Researcher: Which surface does this minibinder cover on its target, an HxlR family transcriptional regulator from Actinomycetes?

The target sequence: MATPKLVDSTCSIARSLGVLGERWTFLILREALTGKTRFAQFRDALRIAPDVLTARLATLVEYGVLTREPYQEPGSRPRDAYHLTDAGRELDIALGALQQWGDRYLPRPEGPTVERRTRTDDRPVHVGYVDGSGREVPLDDVAANRTAAYPVD

The starting binder, 88 residues long: SEADEDAIRRVRANIRGLAELYDEGDVDEEDLEYLRRRIAEIAEESSYGKALRQLVRNLKKDPEGTVDLLKDADFEELAELVEEIGAQ

Folding the sequences together gives this model.
């Protein structure tokens, strides 16, 4: 009998790790969010081994984070482009949370290399919990509670 | 077996990674040497050992031709091709 995959877990974090939990995956997403689409662009930006990159891109396509679209420029060999889906673009929030934790708890003397700011008026932004009216909720006021969907014996 | 299935999956990722780099015109000797070593490691971990060591020799002799032979194979086709290589 096959062992259940993480993507079949009742836990949403476990399912997300089935897609995102391999080394390099969040760094590939970071590069995709800056506009990289071609295999060689990812490989060159990350110095990632080609077999690892192939496997990670295949997983991201399988679970709808990227699409793989063939294209050919005139006079060139055909090749593939990898484009973020809407689901993939939403992972920018997860990257922001990782970055702000890393900047705070694993700081470098040079300081942060990237800041997130609004496009319209250049105001700094950060990741936090917001309630239904859009107000930020302090972390110590956030409770995680079981629902009726939580597994029973 | 699960180890043999994993071996074929990893070999397929290897071959497709090289194919992507050939399509970009971006293969160098360091890539080829690295990827041959990964196949040699897989050979030590699976029942395809003899066949995968022959694949390493083929990649050394004619890397682009070997990649072209294998790059479009699905899992089942690649397993068959690997066994054929081992029967040489």

Modeller: It covers a mostly helical patch with adjoining loops and strand, where nonpolar side chains lie among arginines and aspartates. All the structures and outcomes we discuss are computed, and none has been checked by experiment.

Researcher: The first trial mutates the binder with E20W/R38I. What happens?

Modeller: Glu20, in helix 1, touches target Phe39, forms a salt bridge with Arg68 and hydrogen-bonds to Tyr82. Binder Arg38, in helix 2, pairs with target Asp51. Predicted binding is greatly reduced, and the variant has no reliable placement. Crowding by tryptophan or the loss of salt bridges could be responsible. The start remains the incumbent, the best design so far, on which each trial builds.

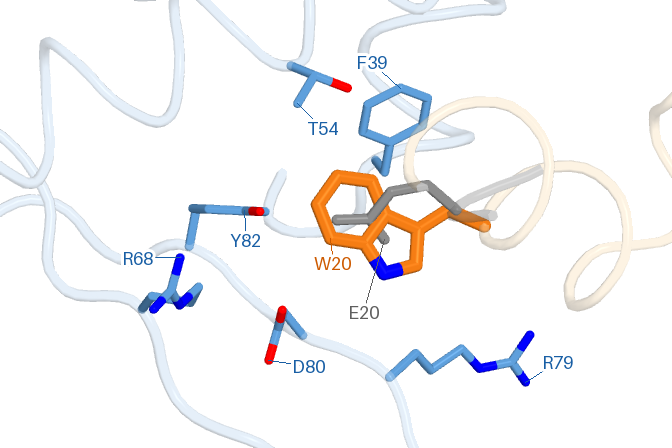
E20W near target Phe39, Arg68 and Tyr82, with the old side chain gray, the new one orange and target residues blue. Throughout, dashed lines are the polar contacts of just the one model drawn; the text counts only contacts that most of the models share.

Researcher: What about L21E/L35A?

Modeller: Leu21, in helix 1, rests against target Phe39, Arg43 and Pro50, while Leu35, in helix 2, meets target Pro50 and Asp51. The modelled interface deteriorates severely, leaving the binder's position uncertain. Burying a carboxylate is probably costly, and alanine may leave a gap.

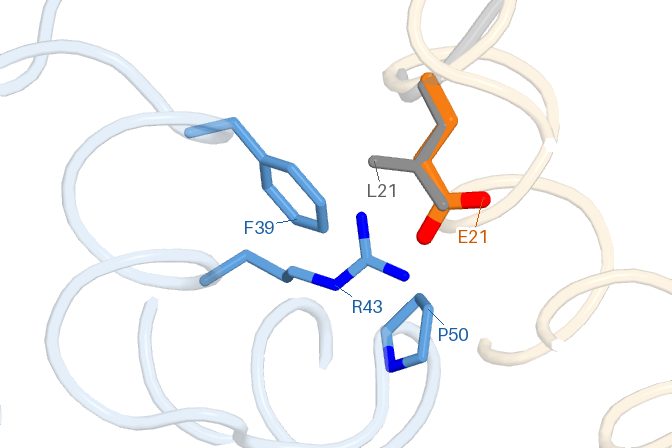
L21E, overlaid on the earlier design's pose, with target Phe39, Arg43 and Pro50.

Researcher: And the charge reversals R16E/E24K, in helix 1?

Modeller: Binder Arg16 sits near the like-charged target Arg68, and binder Glu24 contacts target Ala40 and pairs with Arg79. Computed binding goes down sharply, and no dependable complex emerges. Lysine may be repelled by the target's arginines, outweighing any relief at position 16.

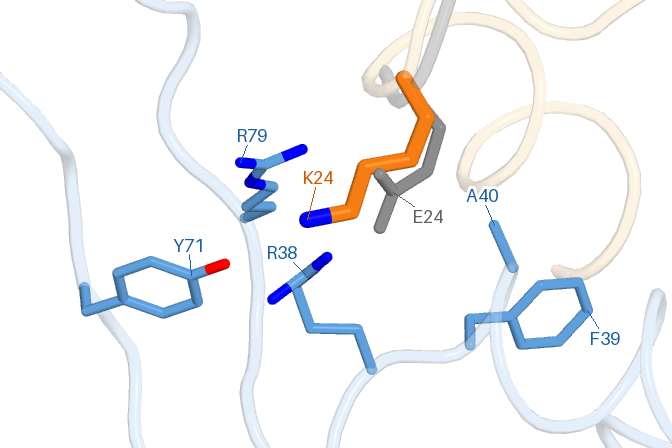
E24K, overlaid on the earlier design's pose, with target Arg38, Ala40 and Arg79.

Researcher: How does D23W/L35Y fare?

Modeller: Asp23, in helix 1, forms a salt bridge with target Arg77, and binder Leu35 lies against target Pro50 and Asp51. Predicted binding falls far below the incumbent's. The new contacts cannot be assigned, but tryptophan cannot supply the salt bridge, and tyrosine may be too bulky for leucine's space.

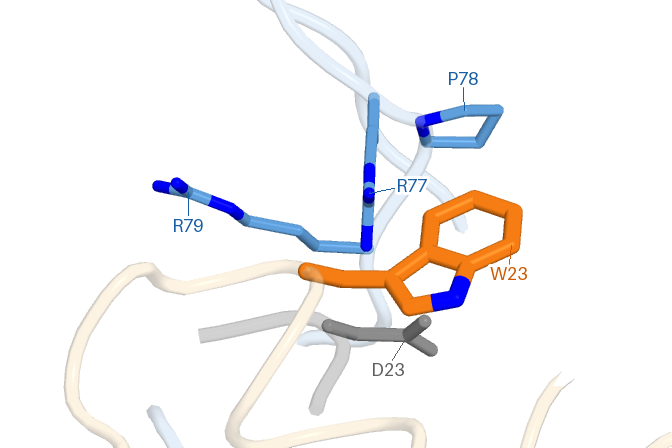
D23W beside target Arg77, Pro78 and Arg79.

Researcher: What does A13L/E20A do?

Modeller: Ala13, in helix 1, only grazes target Asp51 and Thr54. Binder Glu20 contacts target Phe39, Arg68 and Tyr82, but also lies near the negative Asp80. The modelled interface improves greatly, making this the incumbent. Leu13 now covers target Asp51, Thr54 and Ala55, Ala20 retains target Phe39, and binder Leu18 reaches target Pro50. Fuller packing and less charge repulsion may both help, though their shares cannot be separated.

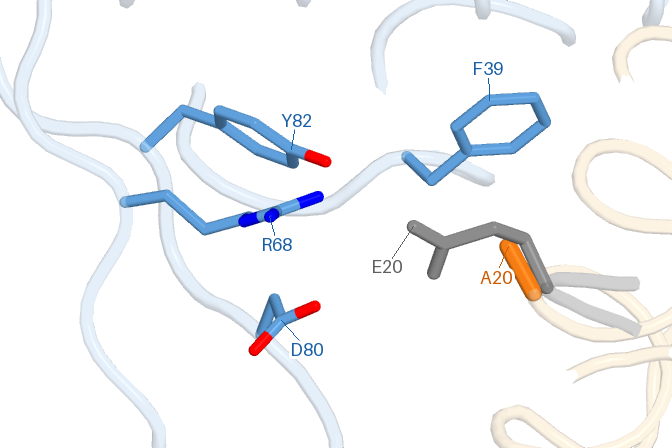
E20A with target Phe39, Arg68, Asp80 and Tyr82.

Researcher: On that background, what comes of L21Y/R38K?

Modeller: Binder Leu21 nestles among target Phe39, Ala40, Arg43 and Pro50, and binder Arg38 still pairs with target Asp51. There is a large drop in computed binding, with no trustworthy pose. Tyrosine may overfill a site suited to leucine, while lysine keeps arginine's charge but lacks its reach and hydrogen-bonding geometry.

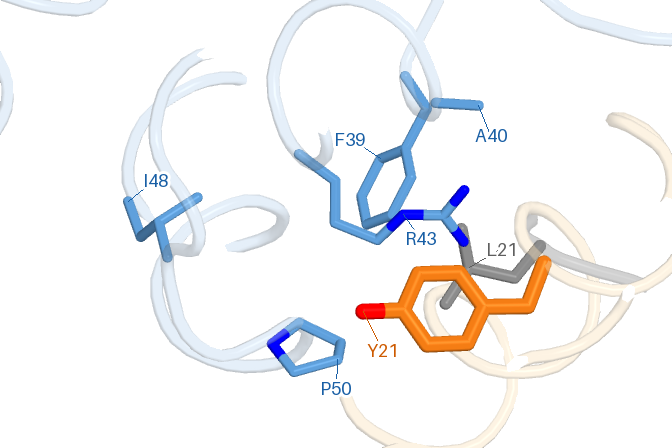
L21Y among target Phe39, Ala40, Arg43 and Pro50.

Researcher: And R16L/D26E?

Modeller: Binder Arg16 scarcely meets target Thr54. Asp26, in the loop after helix 1, touches target Ala40, makes a backbone hydrogen bond and a salt bridge with Arg43, and lies near Asp44. Predicted binding is improved, so both mutations carry forward. Leu16 settles against target Thr54, while Glu26 keeps the loop's contacts except the salt bridge. The gain plausibly comes from leucine's nonpolar contact, but neither mutation appears alone.

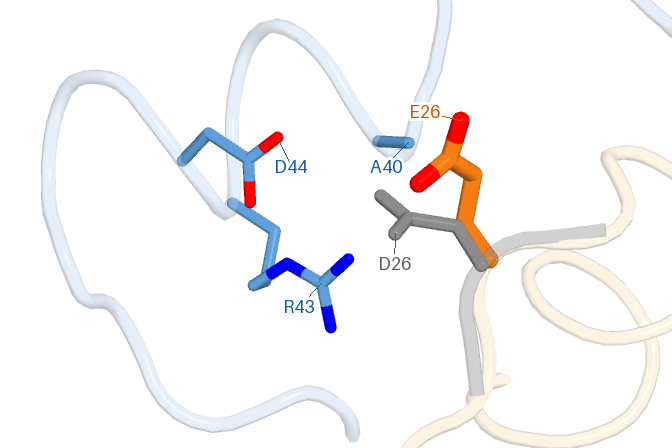
D26E beside target Ala40, Arg43 and Asp44.

Researcher: Where does E26L/R38M lead?

Modeller: It replaces binder Glu26, beside target Ala40, Arg43 and the like-charged Asp44, along with the arginine paired with target Asp51. Computed binding goes down steeply. Leu26 preserves the packing and backbone bond, but Met38 makes no lasting target contact. That suggests the salt bridge matters, although leucine could also contribute to the loss.

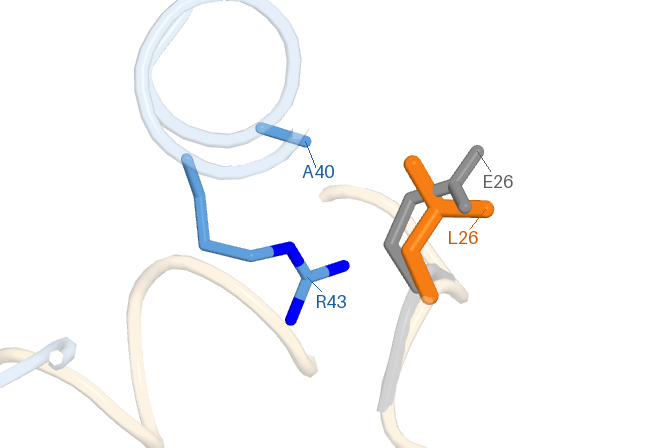
E26L with target Ala40 and Arg43.

Researcher: What happens with E24I/Y34F?

Modeller: In the incumbent, Glu24 pairs with the target's own Arg38 and hydrogen-bonds to the backbone of target Phe39 and Ala40. Tyr34, in helix 2, lies along target Ala49, Pro50 and Asp51, hydrogen-bonding to that aspartate. The modelled interface deteriorates greatly, and the binder cannot be placed with confidence. Both mutations remove hydrogen-bonding groups, which nonpolar bulk probably cannot replace.

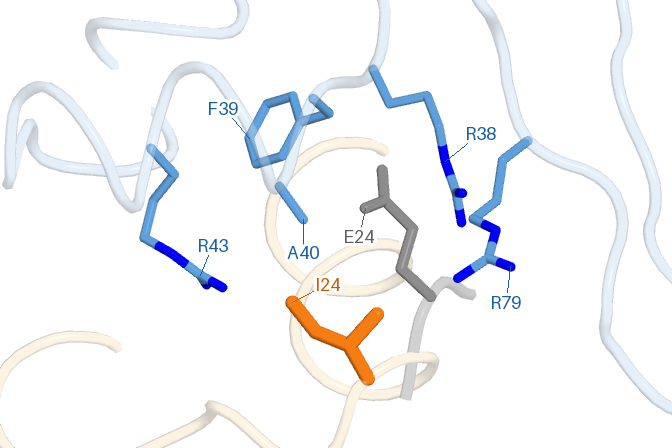
E24I near target Arg38, Phe39, Ala40 and Arg79.

Researcher: How about G17K/R38N?

Modeller: Gly17, in helix 1, makes a backbone hydrogen bond with target Thr54, and binder Arg38 holds target Asp51. Predicted binding is much reduced, with no clear docking arrangement. Lysine may block the close approach that glycine allows, and asparagine is short and uncharged.

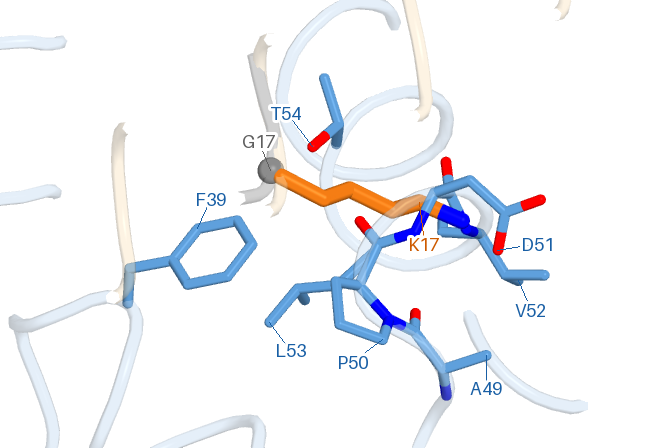
G17K, overlaid on the earlier design's pose, with target Phe39, Pro50 and Thr54.

Researcher: And G17V/E26W?

Modeller: This changes the same glycine by target Thr54, plus the loop glutamate against target Ala40 and Arg43. Computed binding goes down heavily. The pose is too uncertain to read, but branched valine may crowd the target and suits helices poorly, and tryptophan may disturb the loop.

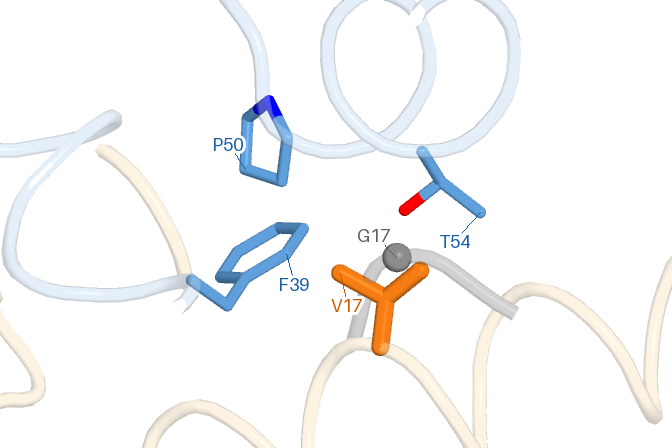
G17V with target Phe39, Pro50 and Thr54.

Researcher: What is the effect of L16G/D31V?

Modeller: Binder Leu16 leans on target Thr54, and Asp31, in helix 2, forms a salt bridge with target Arg43. Predicted binding is reduced, so the incumbent stays. Gly16 hardly reaches that threonine, Val31 only brushes target Arg43 and Pro50, and binder Leu18 loses target Pro50. Lost packing and lost charge pairing are both plausible causes.

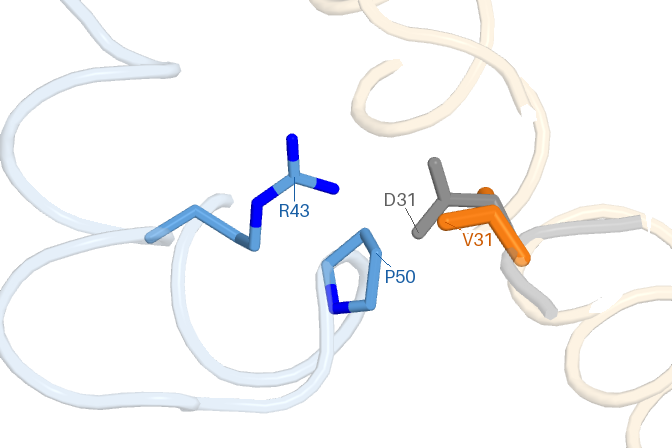
D31V beside target Arg43 and Pro50.

Researcher: How does G17A/Y34R compare?

Modeller: Binder Gly17 bonds with target Thr54, and binder Tyr34 spans target Ala49 to Asp51. The modelled interface deteriorates markedly. Ala17 touches target Phe39 and Pro50 but lacks the hydrogen bond, and Arg34 retains only target Ala49. Binder Glu26 gains a salt bridge with target Arg43, yet binder Leu13, Leu18 and Glu24 each lose some packing. Even a methyl at position 17 may displace the helix, though losing the tyrosine could matter as much.

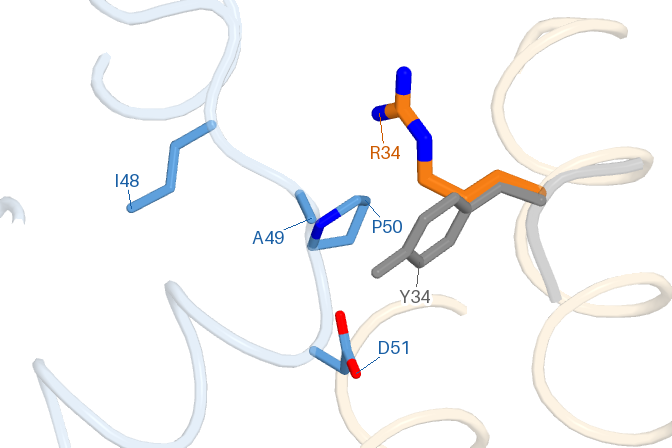
Y34R near target Ala49, Pro50 and Asp51.

Researcher: What about L18W/D28T?

Modeller: Leu18, in helix 1, touches target Pro50, while Asp28, in the binder's loop, has no persistent target partner. Computed binding goes up, and this becomes the incumbent. Neither new residue holds a steady target contact. Elsewhere, binder Tyr22 and Asp23 now press against target Arg77, while binder Glu24 loses its packing with target Ala40 and binder Glu64 its salt bridge with target Arg77. The contacts do not clearly explain the gain, which may be indirect.

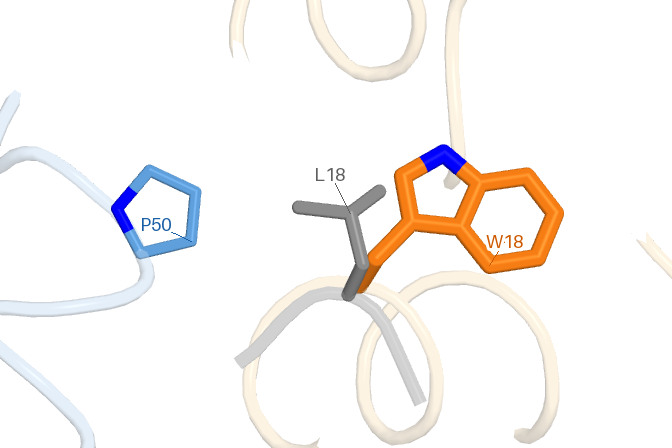
L18W with target Pro50.

Researcher: From there, what does N14Y/Y22M do?

Modeller: Both sit in helix 1, Asn14 against target Asp51 and Tyr22 against target Arg77. A large reduction in predicted binding follows. Tyr14 still meets the aspartate, but Met22 only skims the arginine. Binder Glu24 regains target Ala40, yet it and binder Asp23 lose contacts with target Arg79, and binder Tyr34 loses packing against target Asp51. A flat ring may support the arginine better than methionine, and Tyr14 may crowd its neighbours.

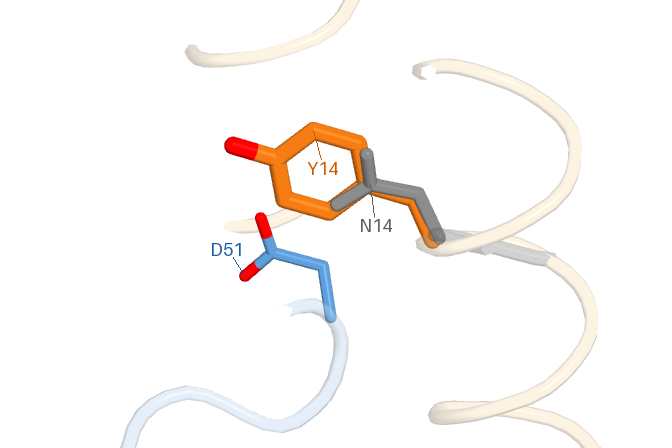
N14Y beside target Asp51.

Researcher: And D23I/E26Q?

Modeller: Binder Asp23 pairs with target Arg77 and makes a backbone hydrogen bond with Arg79, while binder Glu26 contacts target Ala40 and Arg43. The modelled interface deteriorates sharply. Ile23 touches target Arg77 and Arg79 without those polar bonds, and Gln26 merely grazes target Ala40 and Asp44. Binder Leu16 loses target Thr54, binder Glu24 shifts its packing from target Phe39 to Ala40, and binder Glu64 regains target Arg77. Removing negative charge probably suits this arginine-rich surface poorly.

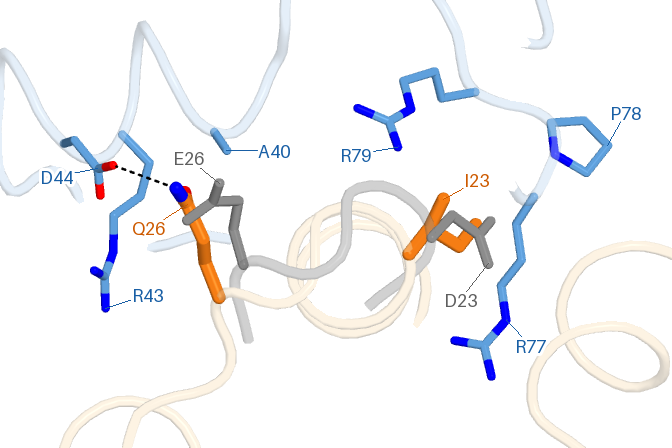
D23I/E26Q with target Ala40, Arg43, Asp44, Arg77 and Arg79.

Researcher: Which design ranks highest overall?

Modeller: The one carrying A13L/R16L/L18W/E20A/D26E/D28T, which has a confidently modelled interface and predicted binding far above the start's.

Its sequence: SEADEDAIRRVRLNILGWAALYDEGEVTEEDLEYLRRRIAEIAEESSYGKALRQLVRNLKKDPEGTVDLLKDADFEELAELVEEIGAQ

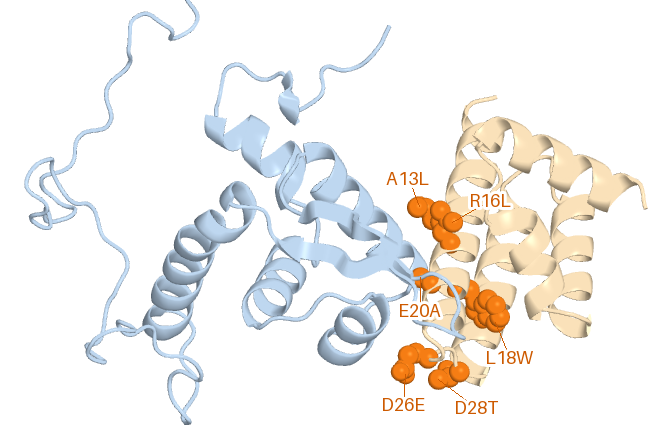
The whole final complex, with the target pale blue, the binder pale orange and side chains that differ from the start as orange spheres.

Researcher: So what does this target want from a binder?

Modeller: The mutations come in pairs, so preferences at single positions are inferences. The predictions favor a closely fitting, nonpolar face on helix 1: leucines at 13 and 16 by target Thr54, glycine at 17, a small residue at 20 against target Phe39, and leucine at 21 between target Phe39 and Pro50.

Around that face, they favor matched charges, with binder Asp23, Glu24 and Asp31 meeting target Arg77, Arg38 and Arg43 respectively, and binder Arg38 meeting target Asp51. They also favor glutamate at 26 beside target Ala40, and tyrosines at 22 and 34 against target Arg77 and Asp51 respectively. They argue against enlarging position 17, putting charge or an aromatic ring at 21, replacing binder Leu35 with something much smaller or larger, and trading the polar partners at 23, 24, 31 and 38 for nonpolar side chains.